The target was a fibronectin type-III domain-containing protein from Percomorphaceae, and the sequence used may be just one domain of it. Its binding site combined a helix with neighboring strands and loops. The binder was a 121-residue nanobody.

Target sequence: MEKDSLAASQKQPPKNKPHNLTVVAMEGCHSFIILDWARPLKDDMVSYMVHSASYDDVLNNRWSSGHAIGTHLPLENLKPNSYYFKVQAKNVFGLGPISETLTYVTES

Starting binder: EVKLVESGGGLVQPGGSLRLSCAASGRISGIIVMGWYRQTPGKQRDLVAGINGIGKPAYGDSVKGRFTISRDNTKNTVYLQMNSLKPEDTAVYYCAAIEDDEDDVPNLRYWGQGTQVTVSS

Predicted structure:
């Protein structure tokens, strides 16, 4: 029988998903963005797993993963496309719940 | 649960045209992309065409310039116009939908039962 307790929850994967996932884009530059999100309120997270896919990648079930130590991730060399992003926190015990999907459309 | 129903398949001569339709019903709020995949016996299914919620199409290399995907934004119905058909286009064509999943990355969760397209003289 597994017990849920405050002490046990501190020895488990993160329990809360990241929030407020957004794109910060530079004026006149569509191939570079900074993906930014809010730290879950009560988790002292060491790092984050960032999932990304272009529209073509989603159609072929080919998601990429990246690692972020803070609550932002620069992404370079974006092509004219639709992009999809999700983020989840990570600690030594594993991965926490995944965020909502952010959709970003590069303009040409 | 989402249900996908294809129609429009059949037998056609090389150089001919067919138009496939796929109607989605049920709990469709999580669907972010719909598309067409095709499969010949003994082979993996291949992407034919996809269309997202803003109407942006994508095509497999072998059908670019010959096939056109479109969506009726009011009916949750996707169409595949297939022109200049070749014997190599003979396959079962499946409609598919990609769901935004709360617990995972979006994936190809829903499939229709398929409609046969045969291109032969």
């Amino acid at each position: 029988m597994e017990k849920d307790s405050l002490a046990a929850s501190q020895k488990q994967p993160p329990k809360n998903k990241p929030h407020n996932l957004t794109v910060v884009a530079m004026e006149g530059c569509h191939s570079f963005i900074i993906l930014d999100w809010a730290r879950p309120l009560k988790d002292d997270m060491v790092s984050y797993m960032v999932h990304s896919a272009s529209y073509d990648d989603v159609l072929n079930n080919r998601w990429s993963s990246g690692h972020a130590i803070g609550t932002h991730l620069p992404l370079e060399n974006l092509k004219p496309n639709s992009y999809y992003f999700k983020v989840q926190a990570k600690n030594v015990f594993g991965l926490g719940p995944i965020s909502e999907t952010l959709t970003y459309v590069t303009e040409s | 649960e989402v249900k996908l129903v294809e129609s429009g398949g059949g037998l056609v001569q090389p150089g001919g045209s067919l138009r496939l339709s796929c109607a989605a019903s049920g709990r469709i709020s999580g669907i972010i992309v719909m598309g067409w995949y095709r499969q010949t016996p003994g082979k993996q299914r291949d992407l034919v065409a996809g269309i997202n919620g803003i109407g942006k199409p994508a095509y497999g290399d072998s059908v670019k310039g010959r096939f056109t995907i479109s969506r009726d934004n009011t009916k949750n119905t996707v169409y595949l116009q297939m022109n200049s058909l070749k014997p190599e286009d003979t396959a079962v064509y499946y409609c598919a939908a990609i769901e935004d999943d709360e617990d995972d990355v979006p994936n190809l969760r829903y499939w229709g039962q398929g409609t046969q397209v045969t291109v032969s003289s």

All structures were predicted, and all binding changes were computed from those structures rather than measured. Numbering is sequential along each chain and follows no antibody scheme.

At the start, binder V33 and CDR2 surrounded target Y55 on the helix, while binder Y37, L47 and I98 met target L59. CDR3 reached across to target H51, W63, K86 and T101. Each round mutated the best design so far, called the incumbent.

## Round 1

The binder bearing K to I at position 56 and D to E at position 104 was predicted to perform like the incumbent. In CDR2, isoleucine kept lysine's packing and backbone hydrogen bond with target Y55. In CDR3, either acid at 104 only grazed target K86 and I98. The starting design was retained.

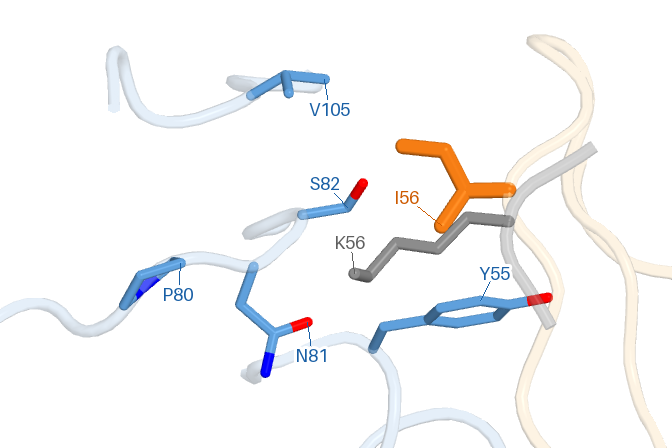
K to I at position 56 near target Y55, S82 and V105, with the old side chain gray, the new one orange and target residues blue. These views use one predicted model apiece and draw its polar contacts as dashes; the description keeps to bonds found in a majority of the models.

## Round 2

The predicted effect of N to M at position 52 and N to L at position 107 was detrimental. Binder N52 in CDR2 had packed against target Y55 and bonded to it through the backbone, while N107 in CDR3 had brushed target N61. The variant could not be placed reliably, so its contacts were unknown, and it was dropped.

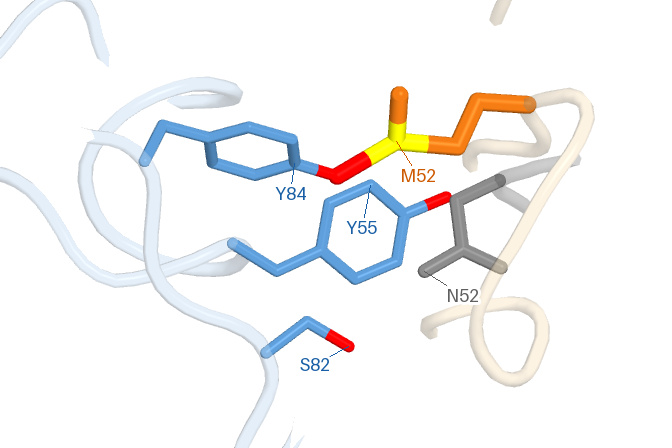
N to M at position 52, with target Y55, S82 and Y84.

## Round 3

With N to R at position 52 and I to E at position 98, the binder was predicted to bind far less tightly. No dependable pose emerged. Binder I98 in CDR3 had rested on target V58 and L59, a hydrophobic patch likely to disfavor a charge, and arginine may have crowded target Y55. Neither mutation was kept.

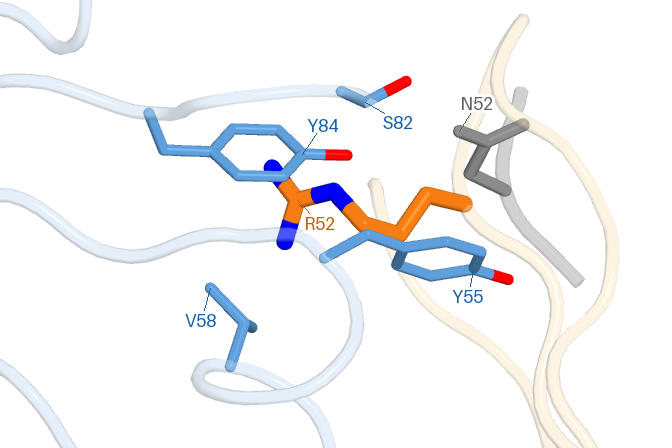
N to R at position 52, laid onto the earlier pose beside target Y55, V58 and Y84.

## Round 4

The binder was changed by D to E at position 104 and P to L at position 106, and predicted binding was enhanced. Binder E104 stayed peripheral. P106 had packed against target W63 and made a backbone hydrogen bond to it, whereas L106 lay against target N61.

Elsewhere in CDR3, binder E102 gained packing on target P97 and a backbone-to-backbone hydrogen bond with target I98. Binder V105 gained a backbone bond to target K86, which lost its salt bridge with binder D100. Removing proline's constraint may have let the loop resettle. Both mutations were carried forward.

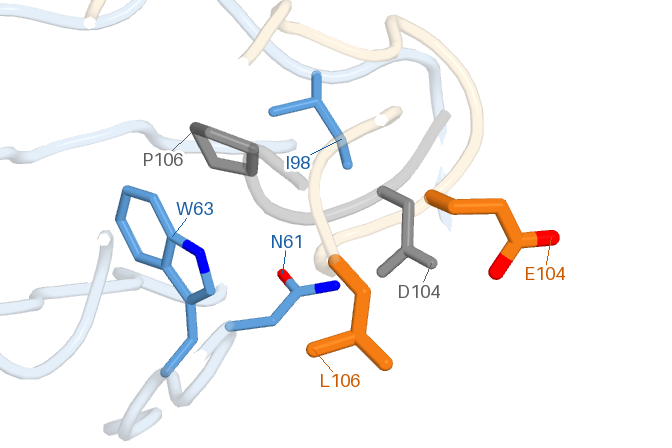
P to L at position 106 and D to E at position 104 near target N61, W63 and I98, with the earlier binder laid onto the variant's pose.

## Round 5

Given I to V at position 54 and N to Q at position 107, the binder was expected to bind far less readily. Binder I54 in CDR2 had leaned on target V105. In the incumbent, N107 now hydrogen-bonded to target N61 and W63 and packed against the latter. Shortening one side chain or lengthening the other may have spoiled the fit, but no trustworthy pose showed how. Both were discarded.

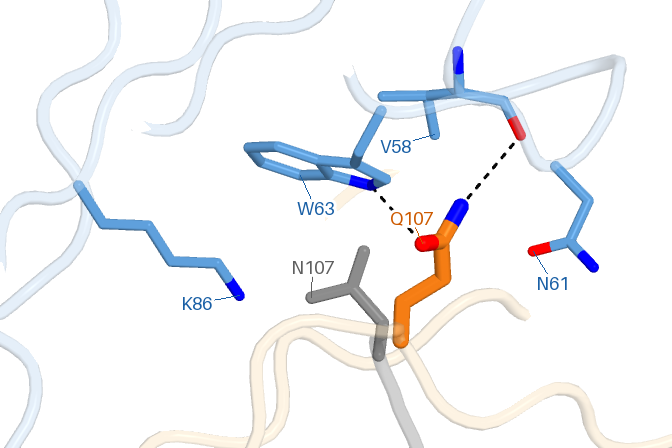
N to Q at position 107, with target N61, W63 and K86.

## Round 6

The computed verdict on G to W at position 50 and E to V at position 102 was greatly reduced binding. The variant had no reliable placement and was dropped. Binder G50 in CDR2 had made a backbone hydrogen bond to target Y55, probably leaving little room for an indole ring. Valine may also have disturbed the loop's contacts with target P97 and I98.

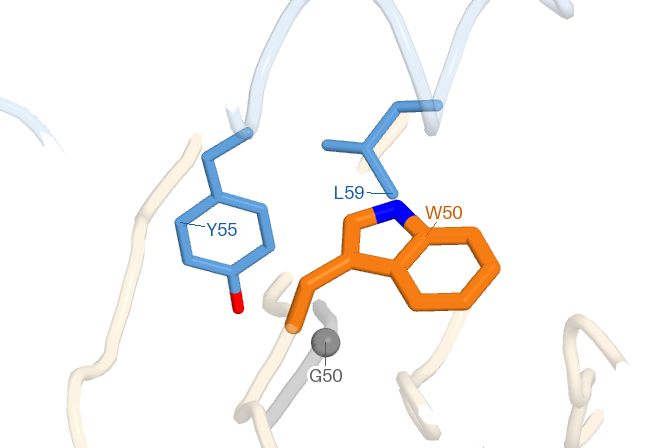
G to W at position 50, with target Y55 and L59.

## Round 7

The binder bearing I to L at position 98 and V to E at position 105 fell far below the incumbent in predicted binding. Its pose was uncertain. Binder V105 had packed against target H51 and W63, rings that may suit a nonpolar neighbor better than a carboxylate. Leucine's different branching could also have mattered against target V58 and L59. The incumbent stayed.

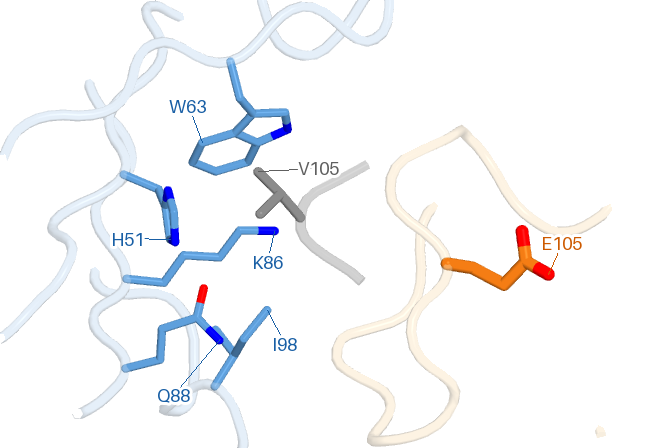
V to E at position 105, laid onto the earlier pose beside target H51, W63 and K86.

## Round 8

The modelled effect of K to I at position 56, this time alone, was favorable. Isoleucine preserved the contacts with target Y55 and added packing against target V105, a plausible hydrophobic gain. The mutation was carried forward.

That extra contact had been absent in round 1, whose variant differed from this one only by having proline at 106. The benefit of a CDR2 mutation may therefore have depended on CDR3.

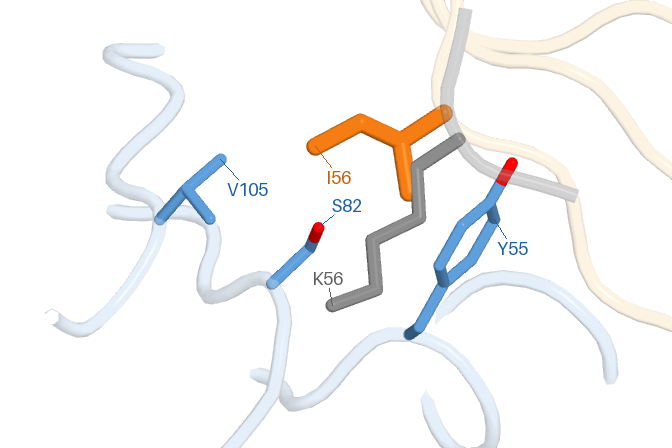
K to I at position 56, with target Y55, S82 and V105.

## Round 9

With R to Y at position 109, the binder was predicted to bind less tightly. Like arginine, tyrosine at this CDR3 position packed against target N61 and hydrogen-bonded to the backbone of target V58 and L59. It even added a bond to the target's N61 backbone, so the contacts did not explain the decline. Arginine stayed.

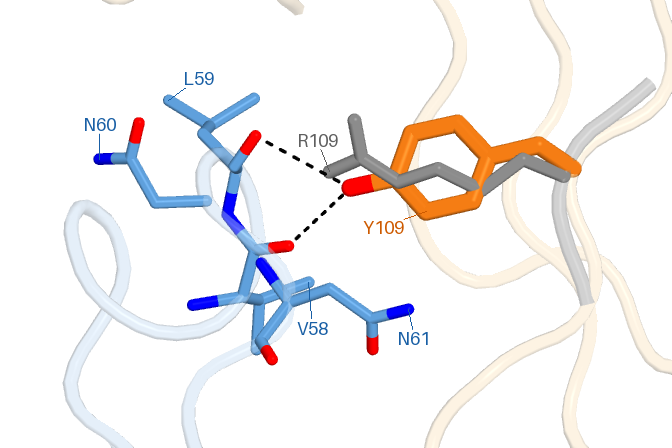
R to Y at position 109, with target V58, L59 and N61.

## Round 10

The binder was changed by I to L at position 32, with no net effect on computed binding. In CDR1, isoleucine had skimmed target V58, Y84 and T101, while leucine settled against target T101. This lightly engaged position seemed to accept either shape, and isoleucine was retained.

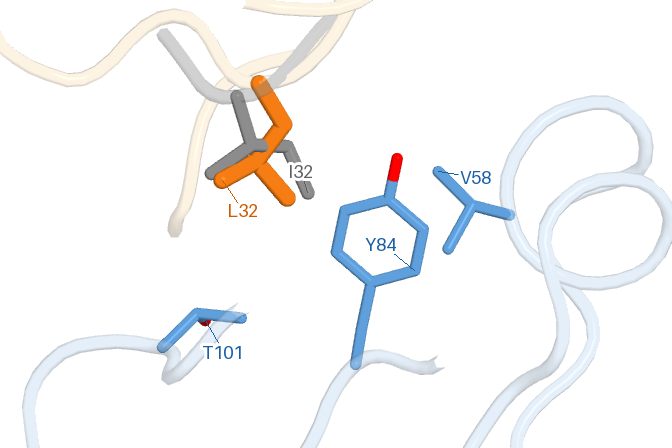
I to L at position 32, with target V58, Y84 and T101.

## Round 11

Given D to E at position 103 and R to F at position 109, the binder was expected to bind more readily. Either acid at 103 hardly reached target I98. Phenylalanine kept the packing on target N61 but gave up arginine's hydrogen bonds, and binder E102 gained a salt bridge with target K17.

Since tyrosine at 109 had fared worse, an aromatic ring alone was an unlikely explanation. The absent hydroxyl or the new salt bridge may have mattered, but neither mutation was isolated. Both were carried forward.

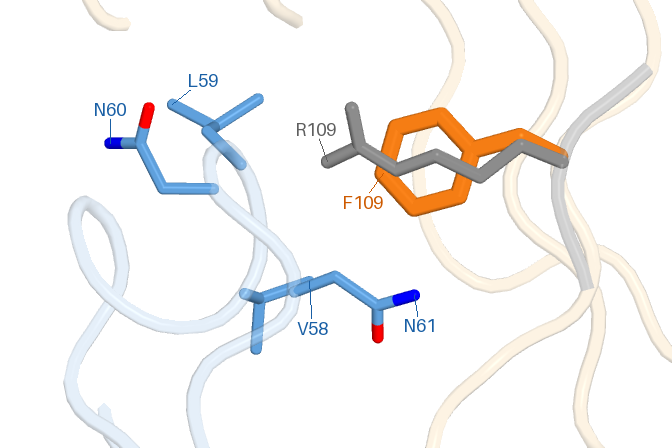
R to F at position 109, with target V58, L59 and N61.

## Round 12

The predicted verdict on I to V at position 98 and N to D at position 107 was sharply reduced binding. The smaller valine lost target L59 and scarcely reached target V58. Aspartate kept asparagine's contacts and added a salt bridge with target K86. Lost hydrophobic packing was a plausible cause, though the new charge could also have been costly. Neither was kept.

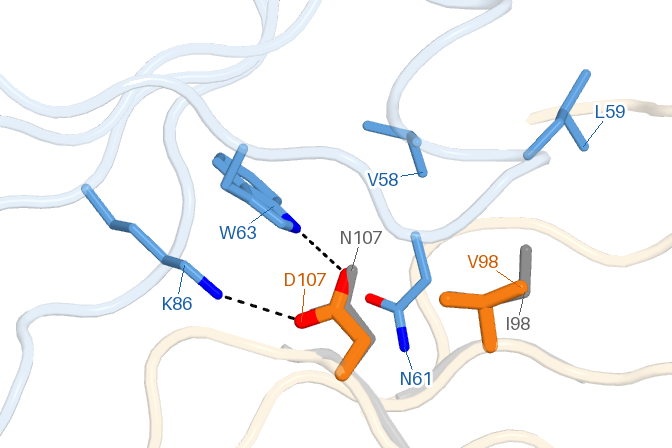
I to V at position 98 and N to D at position 107, with target V58, L59, W63 and K86.

## Round 13

The binder bearing V to A at position 33 and L to V at position 106 was predicted to underperform the incumbent by a wide margin. Both side chains shrank, and their packing faded to glancing contact, at target Y55 for CDR1 position 33 and at target N61 for 106. CDR3 gained bonds to target K86 but lost others to target K17, I98 and the T101 backbone. The fit appeared looser, and the variant was dropped.

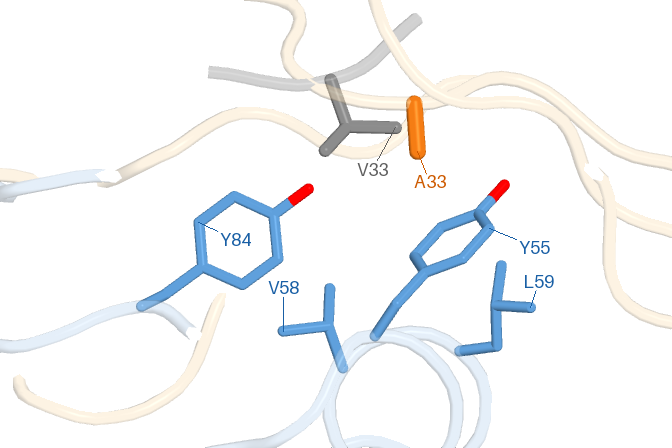
V to A at position 33, with target Y55, V58 and L59.

## Round 14

The computed effect of I to R at position 56 and E to W at position 102 was strongly detrimental. Arginine exchanged packing on target Y55 and V105 for contacts with target N81 and S82, including hydrogen bonds. Tryptophan kept the backbone bond with target I98 and lay against target P97, but lost the salt bridge to target K17. The new contacts apparently could not replace the old, and both mutations were discarded.

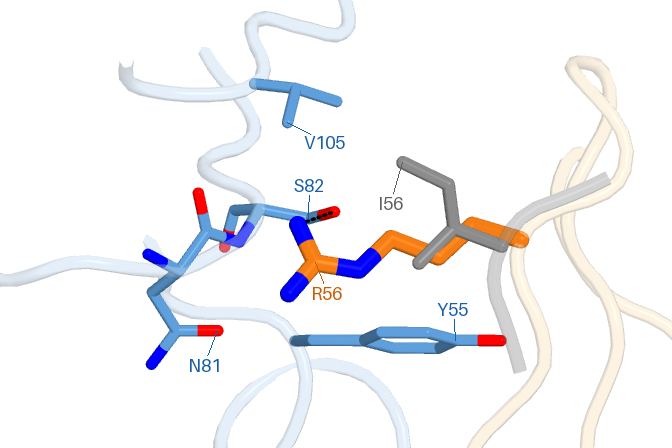
I to R at position 56, with target Y55, N81, S82 and V105.

## Round 15

With I to P at position 98, the binder was predicted to bind far less tightly. No credible pose was found, but this single mutation showed that the position was sensitive. Proline could have removed the packing against target V58 and L59, distorted the base of CDR3, or both. Isoleucine stayed.

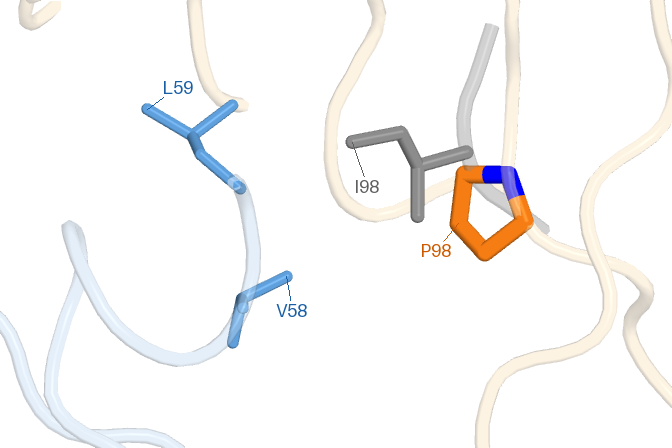
I to P at position 98, with target V58 and L59.

## Round 16

The binder was changed by G to T at position 53, and modelled binding stayed about level. Neither residue made lasting contact with the target, suggesting that this CDR2 position had spare room but little to grip. Glycine was retained.

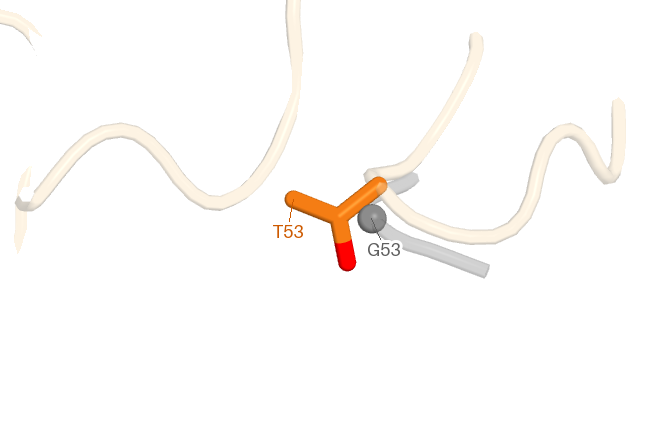
G to T at position 53, with no target residue close enough to draw.

## Round 17

Given D to N at position 101 and N to P at position 107, the binder was expected to bind far less readily. Position 101 remained marginal. Proline still packed against target W63 but lost the hydrogen bonds to target N61 and W63, a plausible cost of a rigid residue with no donor. Binder L106 gained packing on target W63, and binder D100 traded its bond to the target's T101 backbone for a salt bridge with target K86. The incumbent stayed.

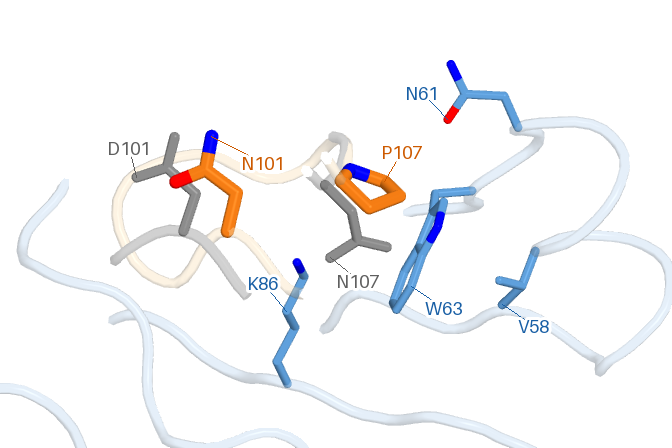
D to N at position 101 and N to P at position 107, with target N61, W63 and K86.

## Round 18

The computed verdict on E to T at position 102 and N to D at position 107 was much weaker binding. Threonine held the backbone bond with target I98 but lost the salt bridge to target K17. Aspartate paired with target K86 and lost the hydrogen bond to target W63. As in round 12, that pairing seemed unable to offset the losses, and neither mutation was kept.

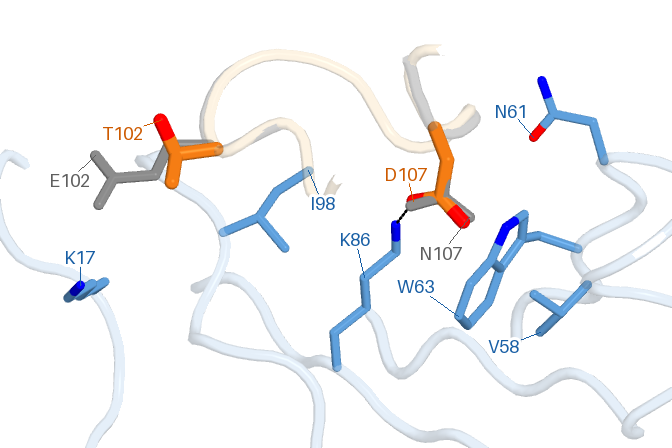
E to T at position 102 and N to D at position 107, with target K17, W63, K86 and I98.

## Round 19

The binder bearing D to S at position 100 was predicted to perform far worse than the incumbent. Serine hydrogen-bonded to target K86 and T101, and binder I32 and D101 gained contacts. However, binder E102 lost its links to target K17 and I98, and binder V105 came away from target H51. Aspartate, which was retained, may have held CDR3 in a shape that supported those interactions.

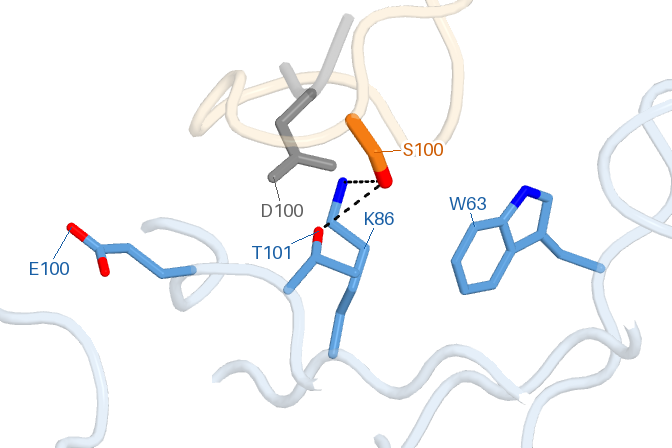
D to S at position 100, with target W63, K86 and T101.

## The resulting design

The best design was the incumbent from round 11. It carried K to I at position 56, D to E at positions 103 and 104, P to L at position 106 and R to F at position 109. Its predicted binding was far better than the starting binder's, and its interface was modelled with moderate confidence.

Final binder: EVKLVESGGGLVQPGGSLRLSCAASGRISGIIVMGWYRQTPGKQRDLVAGINGIGIPAYGDSVKGRFTISRDNTKNTVYLQMNSLKPEDTAVYYCAAIEDDEEEVLNLFYWGQGTQVTVSS

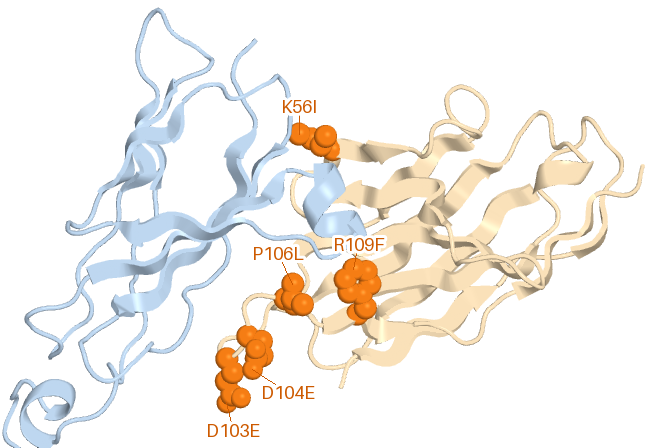
The whole final complex, with the target pale blue, the binder pale orange and side chains that differ from the start as orange spheres.

## What this target wants

At the target's helix, the predictions favored close, largely hydrophobic packing. Binder V33, G50, N52 and I56 surrounded target Y55, with I56 also reaching target V105, and binder I98 covered target V58 and L59. Binder Y37, L47, I51 and A58 also contacted the helix but were never varied.

Along CDR3, they favored aspartate at 100 against target T101, glutamate at 102 near target K17, and valine at 105 against target H51 and W63. Asparagine at 107 supplied hydrogen bonds to target N61 and W63, while leucine at 106 and phenylalanine at 109 packed on target N61. Many of these preferences came from paired mutations and remained tentative.

The clearest things to avoid were proline at 98, serine at 100 and, less severely, tyrosine at 109. Paired mutations also argued against bulk at 50 or 52, smaller side chains at 33, 98 or 106, charge at 56, 98 or 105, and replacing E102 or N107. Extra hydrogen bonds or salt bridges often accompanied weaker predicted binding, so the predictions favored preserving the helix packing and the fit of CDR3 over simply adding polar contacts.